Client: Which surface of holo-[acyl-carrier-protein] synthase does this 88-residue minibinder cover?
The target sequence is MIPGVDIVSVMRIEKALSRFGEQFVSRILTPEEQSLYRNRKDSIQFLAGRFAAKEAIYKAAGIPNLTWQRVNVLPEGGKPVVRIDGHLRQNIQISISHEKEYAIALAICTISEKPEPDKSRREIL
The starting binder is HLEAFERLLKEVKEFIKKPPKDPIDRAIALAEIALPLKRIFASLSKDVEEALRELFSVPPSDSKAFDAALRKFAKKLKEFVEEERKSQ

Consultant: It covers a mostly helical face. The binder's second helix lies across the target's R12, A16, F20, Q23, F24, R27 and F51, a mix of hydrophobic and polar side chains, while a binder loop reaches the target's E55, Y58 and W68. Every structure and binding outcome here comes from a model's prediction rather than from measurement.

Client: The first mutant swaps I to L at position 24. The binder's isoleucine rests against the target's R12 and F51. What happens?

Consultant: Predicted affinity is essentially unchanged, so the starting design remains the parent, the best so far. Leucine keeps both partners and adds the target's I13 and F24, while the binder's I28 and A31 lose touch with that F24. The similar side chain seems to redistribute the packing without improving it.

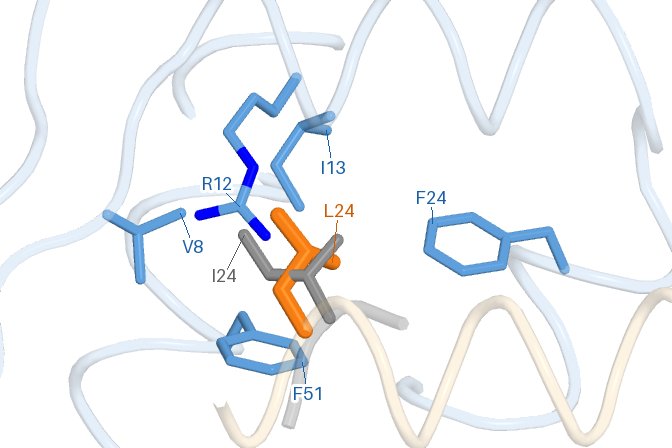
I to L at position 24 beside the target's R12, I13, F24 and F51, with the old side chain gray, the new one orange and target residues blue. Only one of the repeated predictions is pictured each time, with dashes for its possible hydrogen bonds; the text follows the consensus of the predictions, so the two can differ.

Client: What about F to W at position 56, in the binder's third helix, where phenylalanine only grazes the target's R27?

Consultant: Predicted affinity falls sharply, and the model finds no reliable placement for the binder. The larger double ring may not fit, though there are no trustworthy contacts to confirm that.

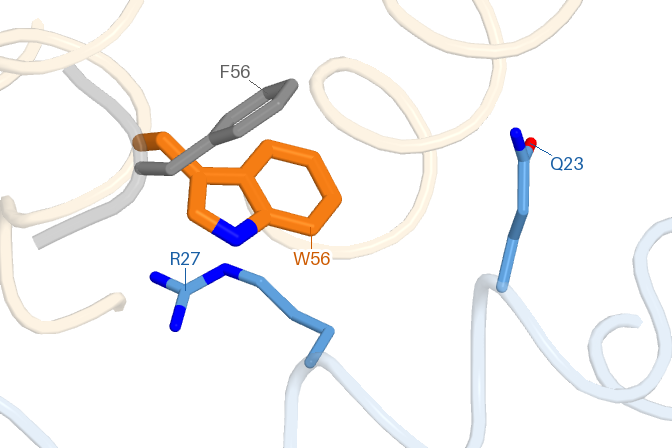
F to W at position 56, with the target's Q23 and R27.

Client: The binder's A31 nestles among the target's F20, Q23 and F24. How does A to P at position 31 fare?

Consultant: It ranks far worse. Proline still meets F20 and Q23 but loses F24, and a new salt bridge from the binder's E32 to the target's R19 does not compensate. Proline lacks the backbone hydrogen that a helix needs for its hydrogen bonds, so it probably distorts this stretch.

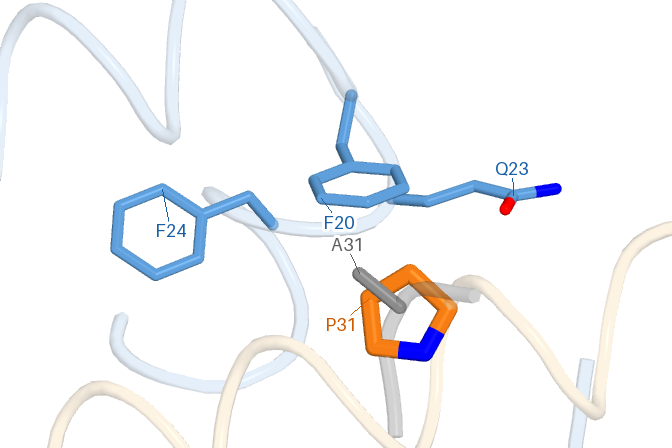
A to P at position 31, with the target's F20, Q23 and F24.

Client: And P to K at position 60? That loop proline leans on the target's W68.

Consultant: The predicted loss is large, and the binding pose becomes uncertain. Proline stiffens a loop and offers a compact ring for tryptophan to lie against. A flexible, charged lysine plausibly gives up both advantages.

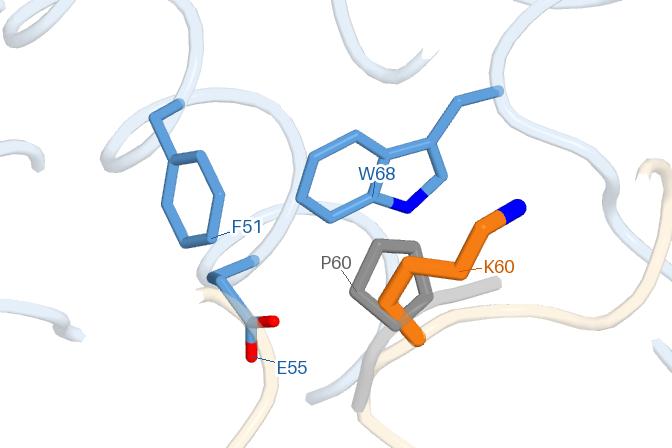
P to K at position 60, overlaid on the parent's pose, with the target's F51, E55 and W68.

Client: Suppose the swap is F to Y at position 56, again replacing the ring that brushes the target's R27.

Consultant: Predicted affinity decreases. Tyrosine touches R27 just as lightly, and the binder's D62 loses its hydrogen bond to the target's Y58. Since tryptophan also does poorly, the site may have little tolerance for a ring larger or more polar than phenylalanine.

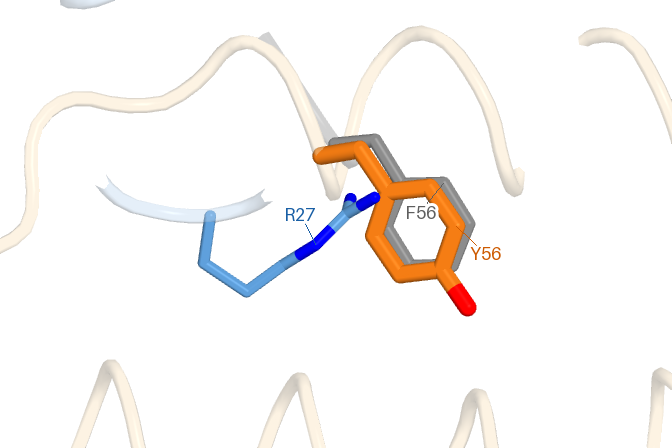
F to Y at position 56, with the target's R27.

Client: The binder's E32 lies against the target's F20. What does E to N at position 32 do?

Consultant: That mutant ranks worse. Asparagine still touches F20, so the contacts offer no explanation. It does suit a helix less well than glutamate, and it removes a negative charge near the target's R19; either could matter.

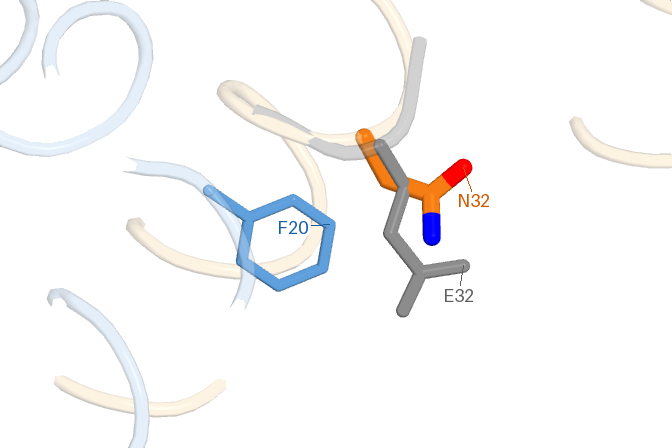
E to N at position 32, with the target's F20.

Client: How about I to T at position 28, where the isoleucine spans the target's A16, F20 and F24?

Consultant: Predicted affinity rises, and this mutant becomes the parent. Threonine keeps only F20, while the binder's I24 gains contact with the target's I13. A smaller side chain may let the helix settle more comfortably, which would explain why touching fewer residues here is no handicap.

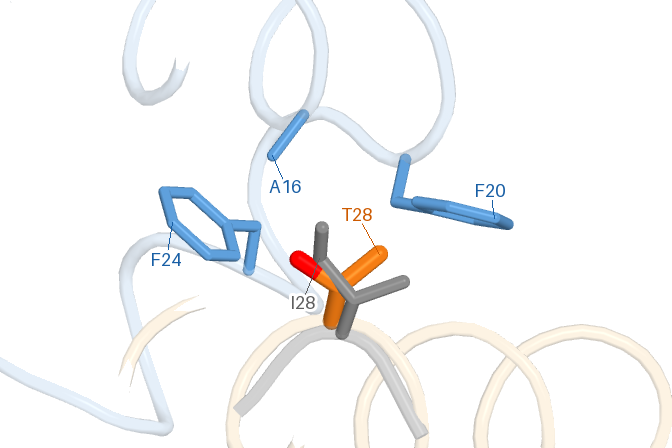
I to T at position 28, with the target's A16, F20 and F24.

Client: With T28 in place, the binder's I24 touches the target's R12, I13 and F51. What comes of I to Y at position 24?

Consultant: A steep predicted loss, with no dependable pose. Leucine is tolerated here, so the likely trouble is fitting a long aromatic ring and its hydroxyl into a space suited to a medium aliphatic side chain.

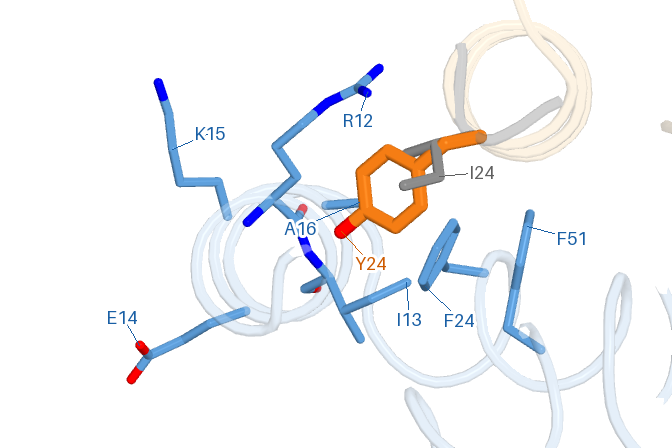
I to Y at position 24, overlaid on the parent's pose, with the target's R12, I13, F24 and F51 among the residues drawn.

Client: In this parent, the binder's F56 sits against the target's R27. How does F to W at position 56 do here?

Consultant: Again it ranks far worse. This time there is a modelled contact, a backbone hydrogen bond with R27, in place of the phenylalanine's packing. That bond apparently cannot offset the cost of accommodating the bigger ring.

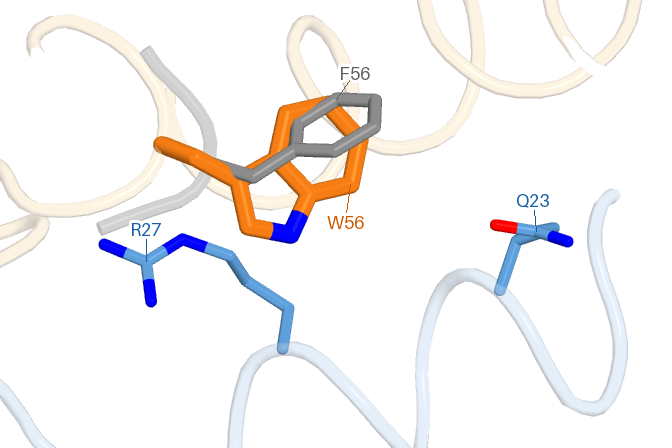
F to W at position 56, shown with the target's Q23 and R27.

Client: What about A to G at position 31, removing the methyl group that meets the target's F20, Q23 and F24?

Consultant: Predicted affinity decreases greatly. Glycine makes only faint contact with the target's F20 and R27. The binder gains a salt bridge from E32 to the target's R19 and a backbone hydrogen bond from S61 to the target's E55, to no avail. Alanine probably both fills a small hollow and steadies the helix, and neither glycine nor proline does both jobs.

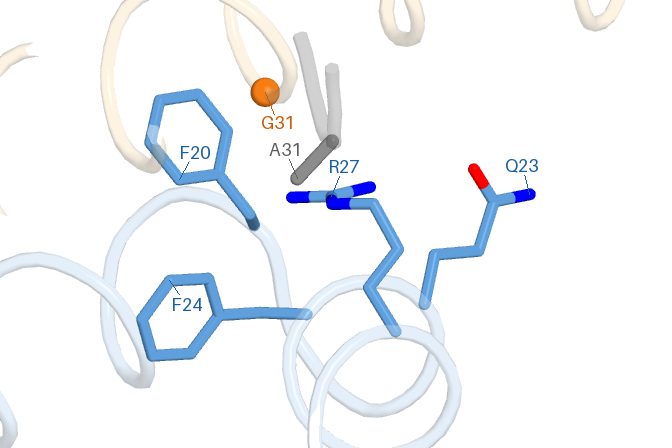
A to G at position 31, with the target's F20, Q23, F24 and R27.

Client: In the binder's loop, P59 touches the target's Y58 and L66. What follows from P to E at position 59?

Consultant: Predicted affinity falls a long way. Glutamate keeps Y58 but loses L66 and brings its negative charge close to the target's E55. The hydrogen bond from the binder's D62 to Y58 also disappears. Charge repulsion and a looser loop are both plausible causes.

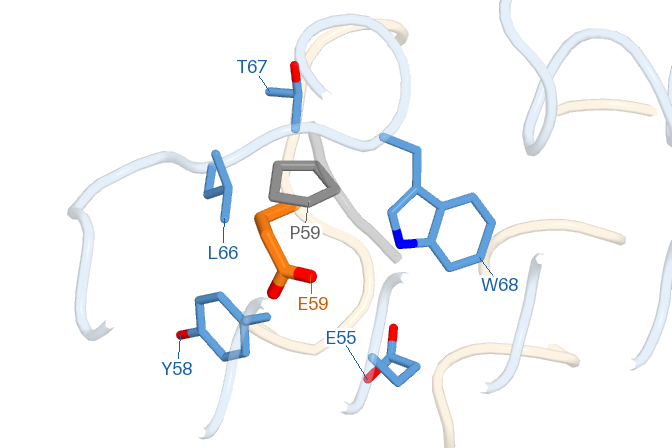
P to E at position 59, with the target's E55, Y58, L66 and W68.

Client: And I to Q at position 24, in that niche formed by the target's R12, I13 and F51?

Consultant: It ranks far worse, and the model cannot settle on a pose. Glutamine is close to leucine in size, so polarity is the likelier problem: its amide would sit against hydrophobic side chains that offer it no hydrogen bonds.

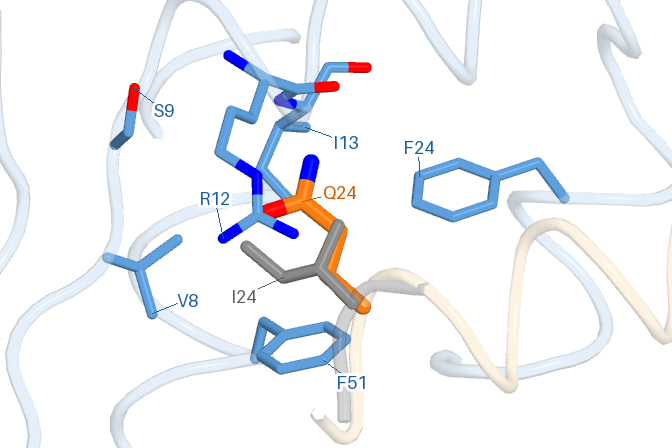
I to Q at position 24, overlaid on the parent's pose, with the target's R12, I13, F24 and F51.

Client: The binder's V48, in the third helix, has no consistent contact with the target. What is the effect of V to A at position 48?

Consultant: There is a predicted gain, so the parent now carries both T28 and A48. Alanine makes no lasting target contact either, leaving the gain without a direct explanation. Alanine favors helices more than valine does, so it may steady the binder or adjust how its helices fit together.

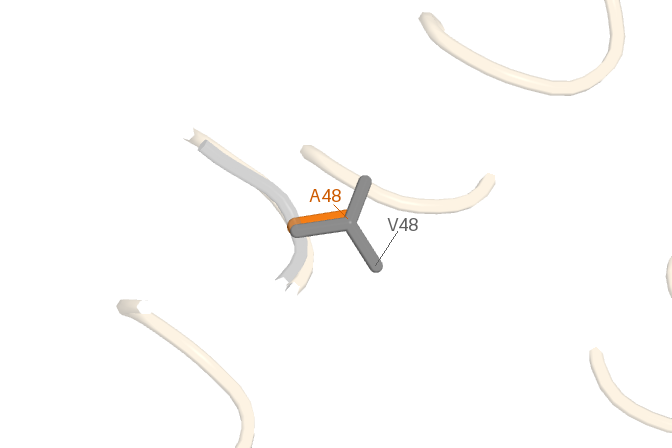
V to A at position 48, with the earlier binder overlaid on the new pose and no target residue near enough to draw.

Client: What about A to F at position 27? The binder's alanine there just skims the target's F24, R27 and F51.

Consultant: The predicted loss is severe, and no convincing pose emerges. Light contact need not mean spare room. The alanine probably faces a narrow gap where a phenyl ring would push the proteins apart.

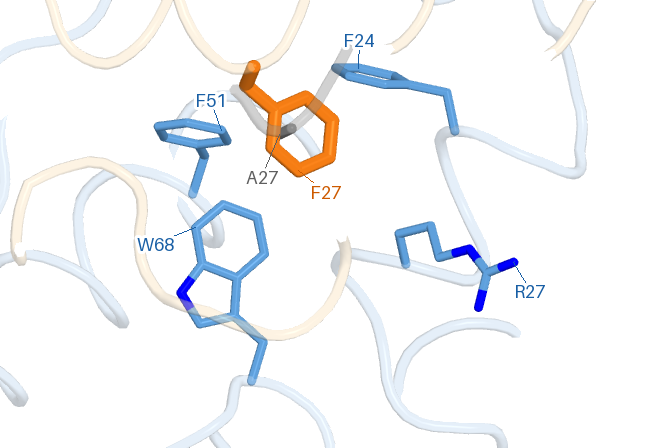
A to F at position 27, with the target's F24, R27, F51 and W68.

Client: On this parent, how does I to L at position 24 compare? Isoleucine still touches the target's R12, I13 and F51.

Consultant: Predicted affinity holds about level, and the parent keeps isoleucine. Leucine retains all three partners and adds the target's F24. As before, hydrophobic character and size seem to matter more than where the side chain branches.

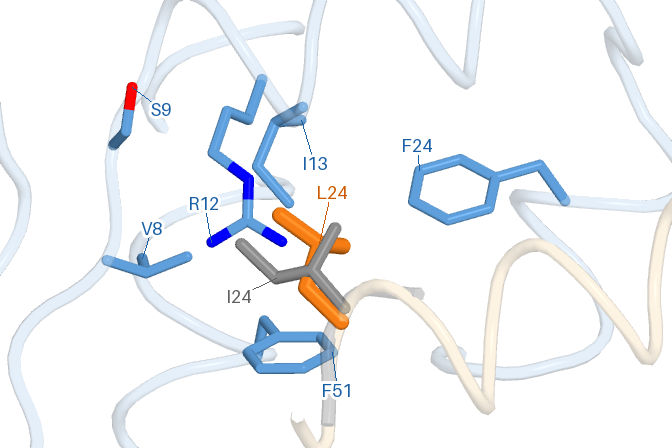
I to L at position 24, with the target's R12, I13, F24 and F51.

Client: The binder's L35 has only glancing contact with the target's F20 and Q23. What does L to Y at position 35 bring?

Consultant: Predicted affinity decreases. Tyrosine lies more fully against both residues, so the contacts alone do not account for it. Perhaps fitting the ring costs more than the extra packing returns.

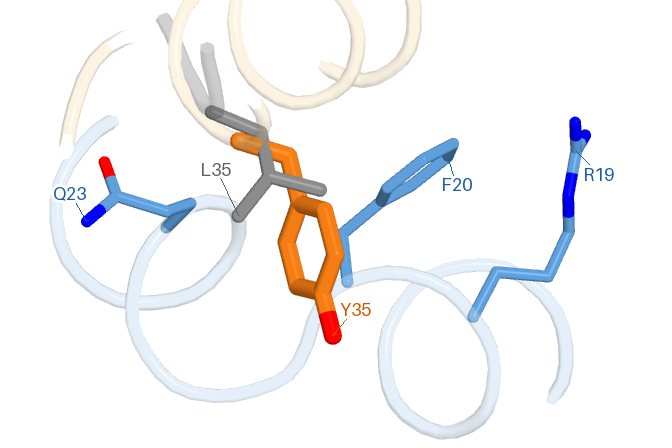
L to Y at position 35, with the target's R19, F20 and Q23.

Client: And E to I at position 32, replacing the glutamate that rests on the target's F20?

Consultant: It ranks far worse. Isoleucine keeps F20, but the binder's A34 loses contact with the target's Q23. Like asparagine, isoleucine removes the charge near the target's R19, and its branching close to the backbone may also shift the helix.

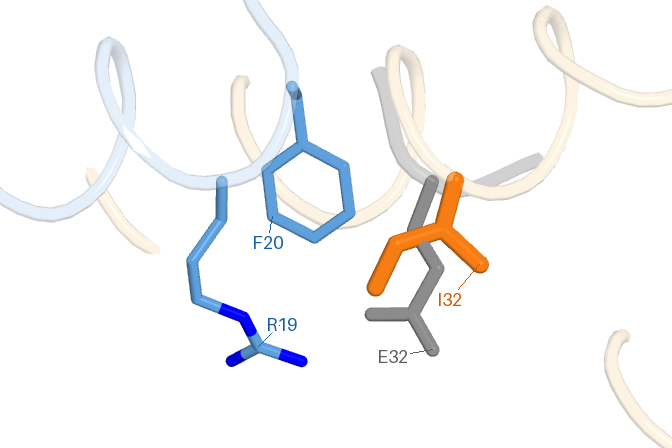
E to I at position 32, with the target's R19 and F20.

Client: Which design comes out best overall?

Consultant: The one with I to T at position 28 and V to A at position 48. It ranks far better than the start, and its predicted interface is confident.
Its sequence is HLEAFERLLKEVKEFIKKPPKDPIDRATALAEIALPLKRIFASLSKDAEEALRELFSVPPSDSKAFDAALRKFAKKLKEFVEEERKSQ

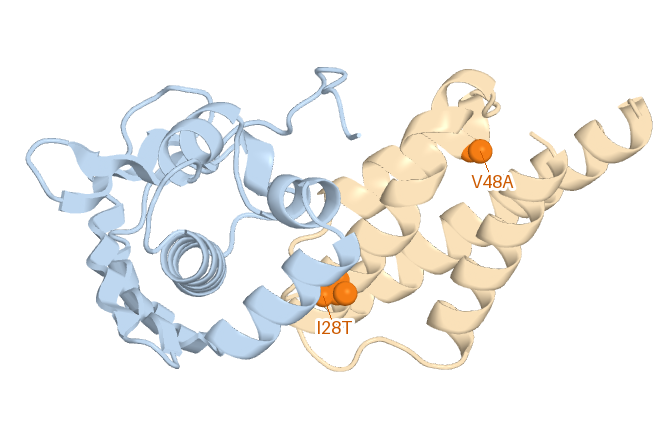
The final complex, with the target pale blue, the binder pale orange and the side chains that differ from the start as orange spheres.

Client: So what does this target want from a binder?

Consultant: Along the binder's second helix, the predictions favor a close fit with modest side chains. Position 24 takes isoleucine or leucine against the target's I13 and F51, flanked by the binder's D22 and D25, which form salt bridges with the target's R12. Around the target's F20 and F24, they favor alanine at binder positions 27 and 31, threonine at 28, glutamate at 32 and leucine over tyrosine at 35.

In the binder's loop, they favor prolines at 59 and 60 against the target's Y58 and W68, with the binder's S61 and D62 hydrogen bonding to the target's E55 and Y58. In the third helix, they favor alanine at 48 and phenylalanine at 56, which meets the target's R27 and I124. The final model also engages the target's tail: the binder's L37, F41 and L52 cover I124 and L125, and its E49 pairs with the target's R121, though no swap tests those binder positions.

The predictions argue against larger rings at binder positions 24, 27, 35 and 56, a polar side chain at 24, proline or glycine at 31, giving up the glutamate at 32, and charged replacements for the loop prolines. On this surface, added contacts alone are a poor guide to predicted affinity.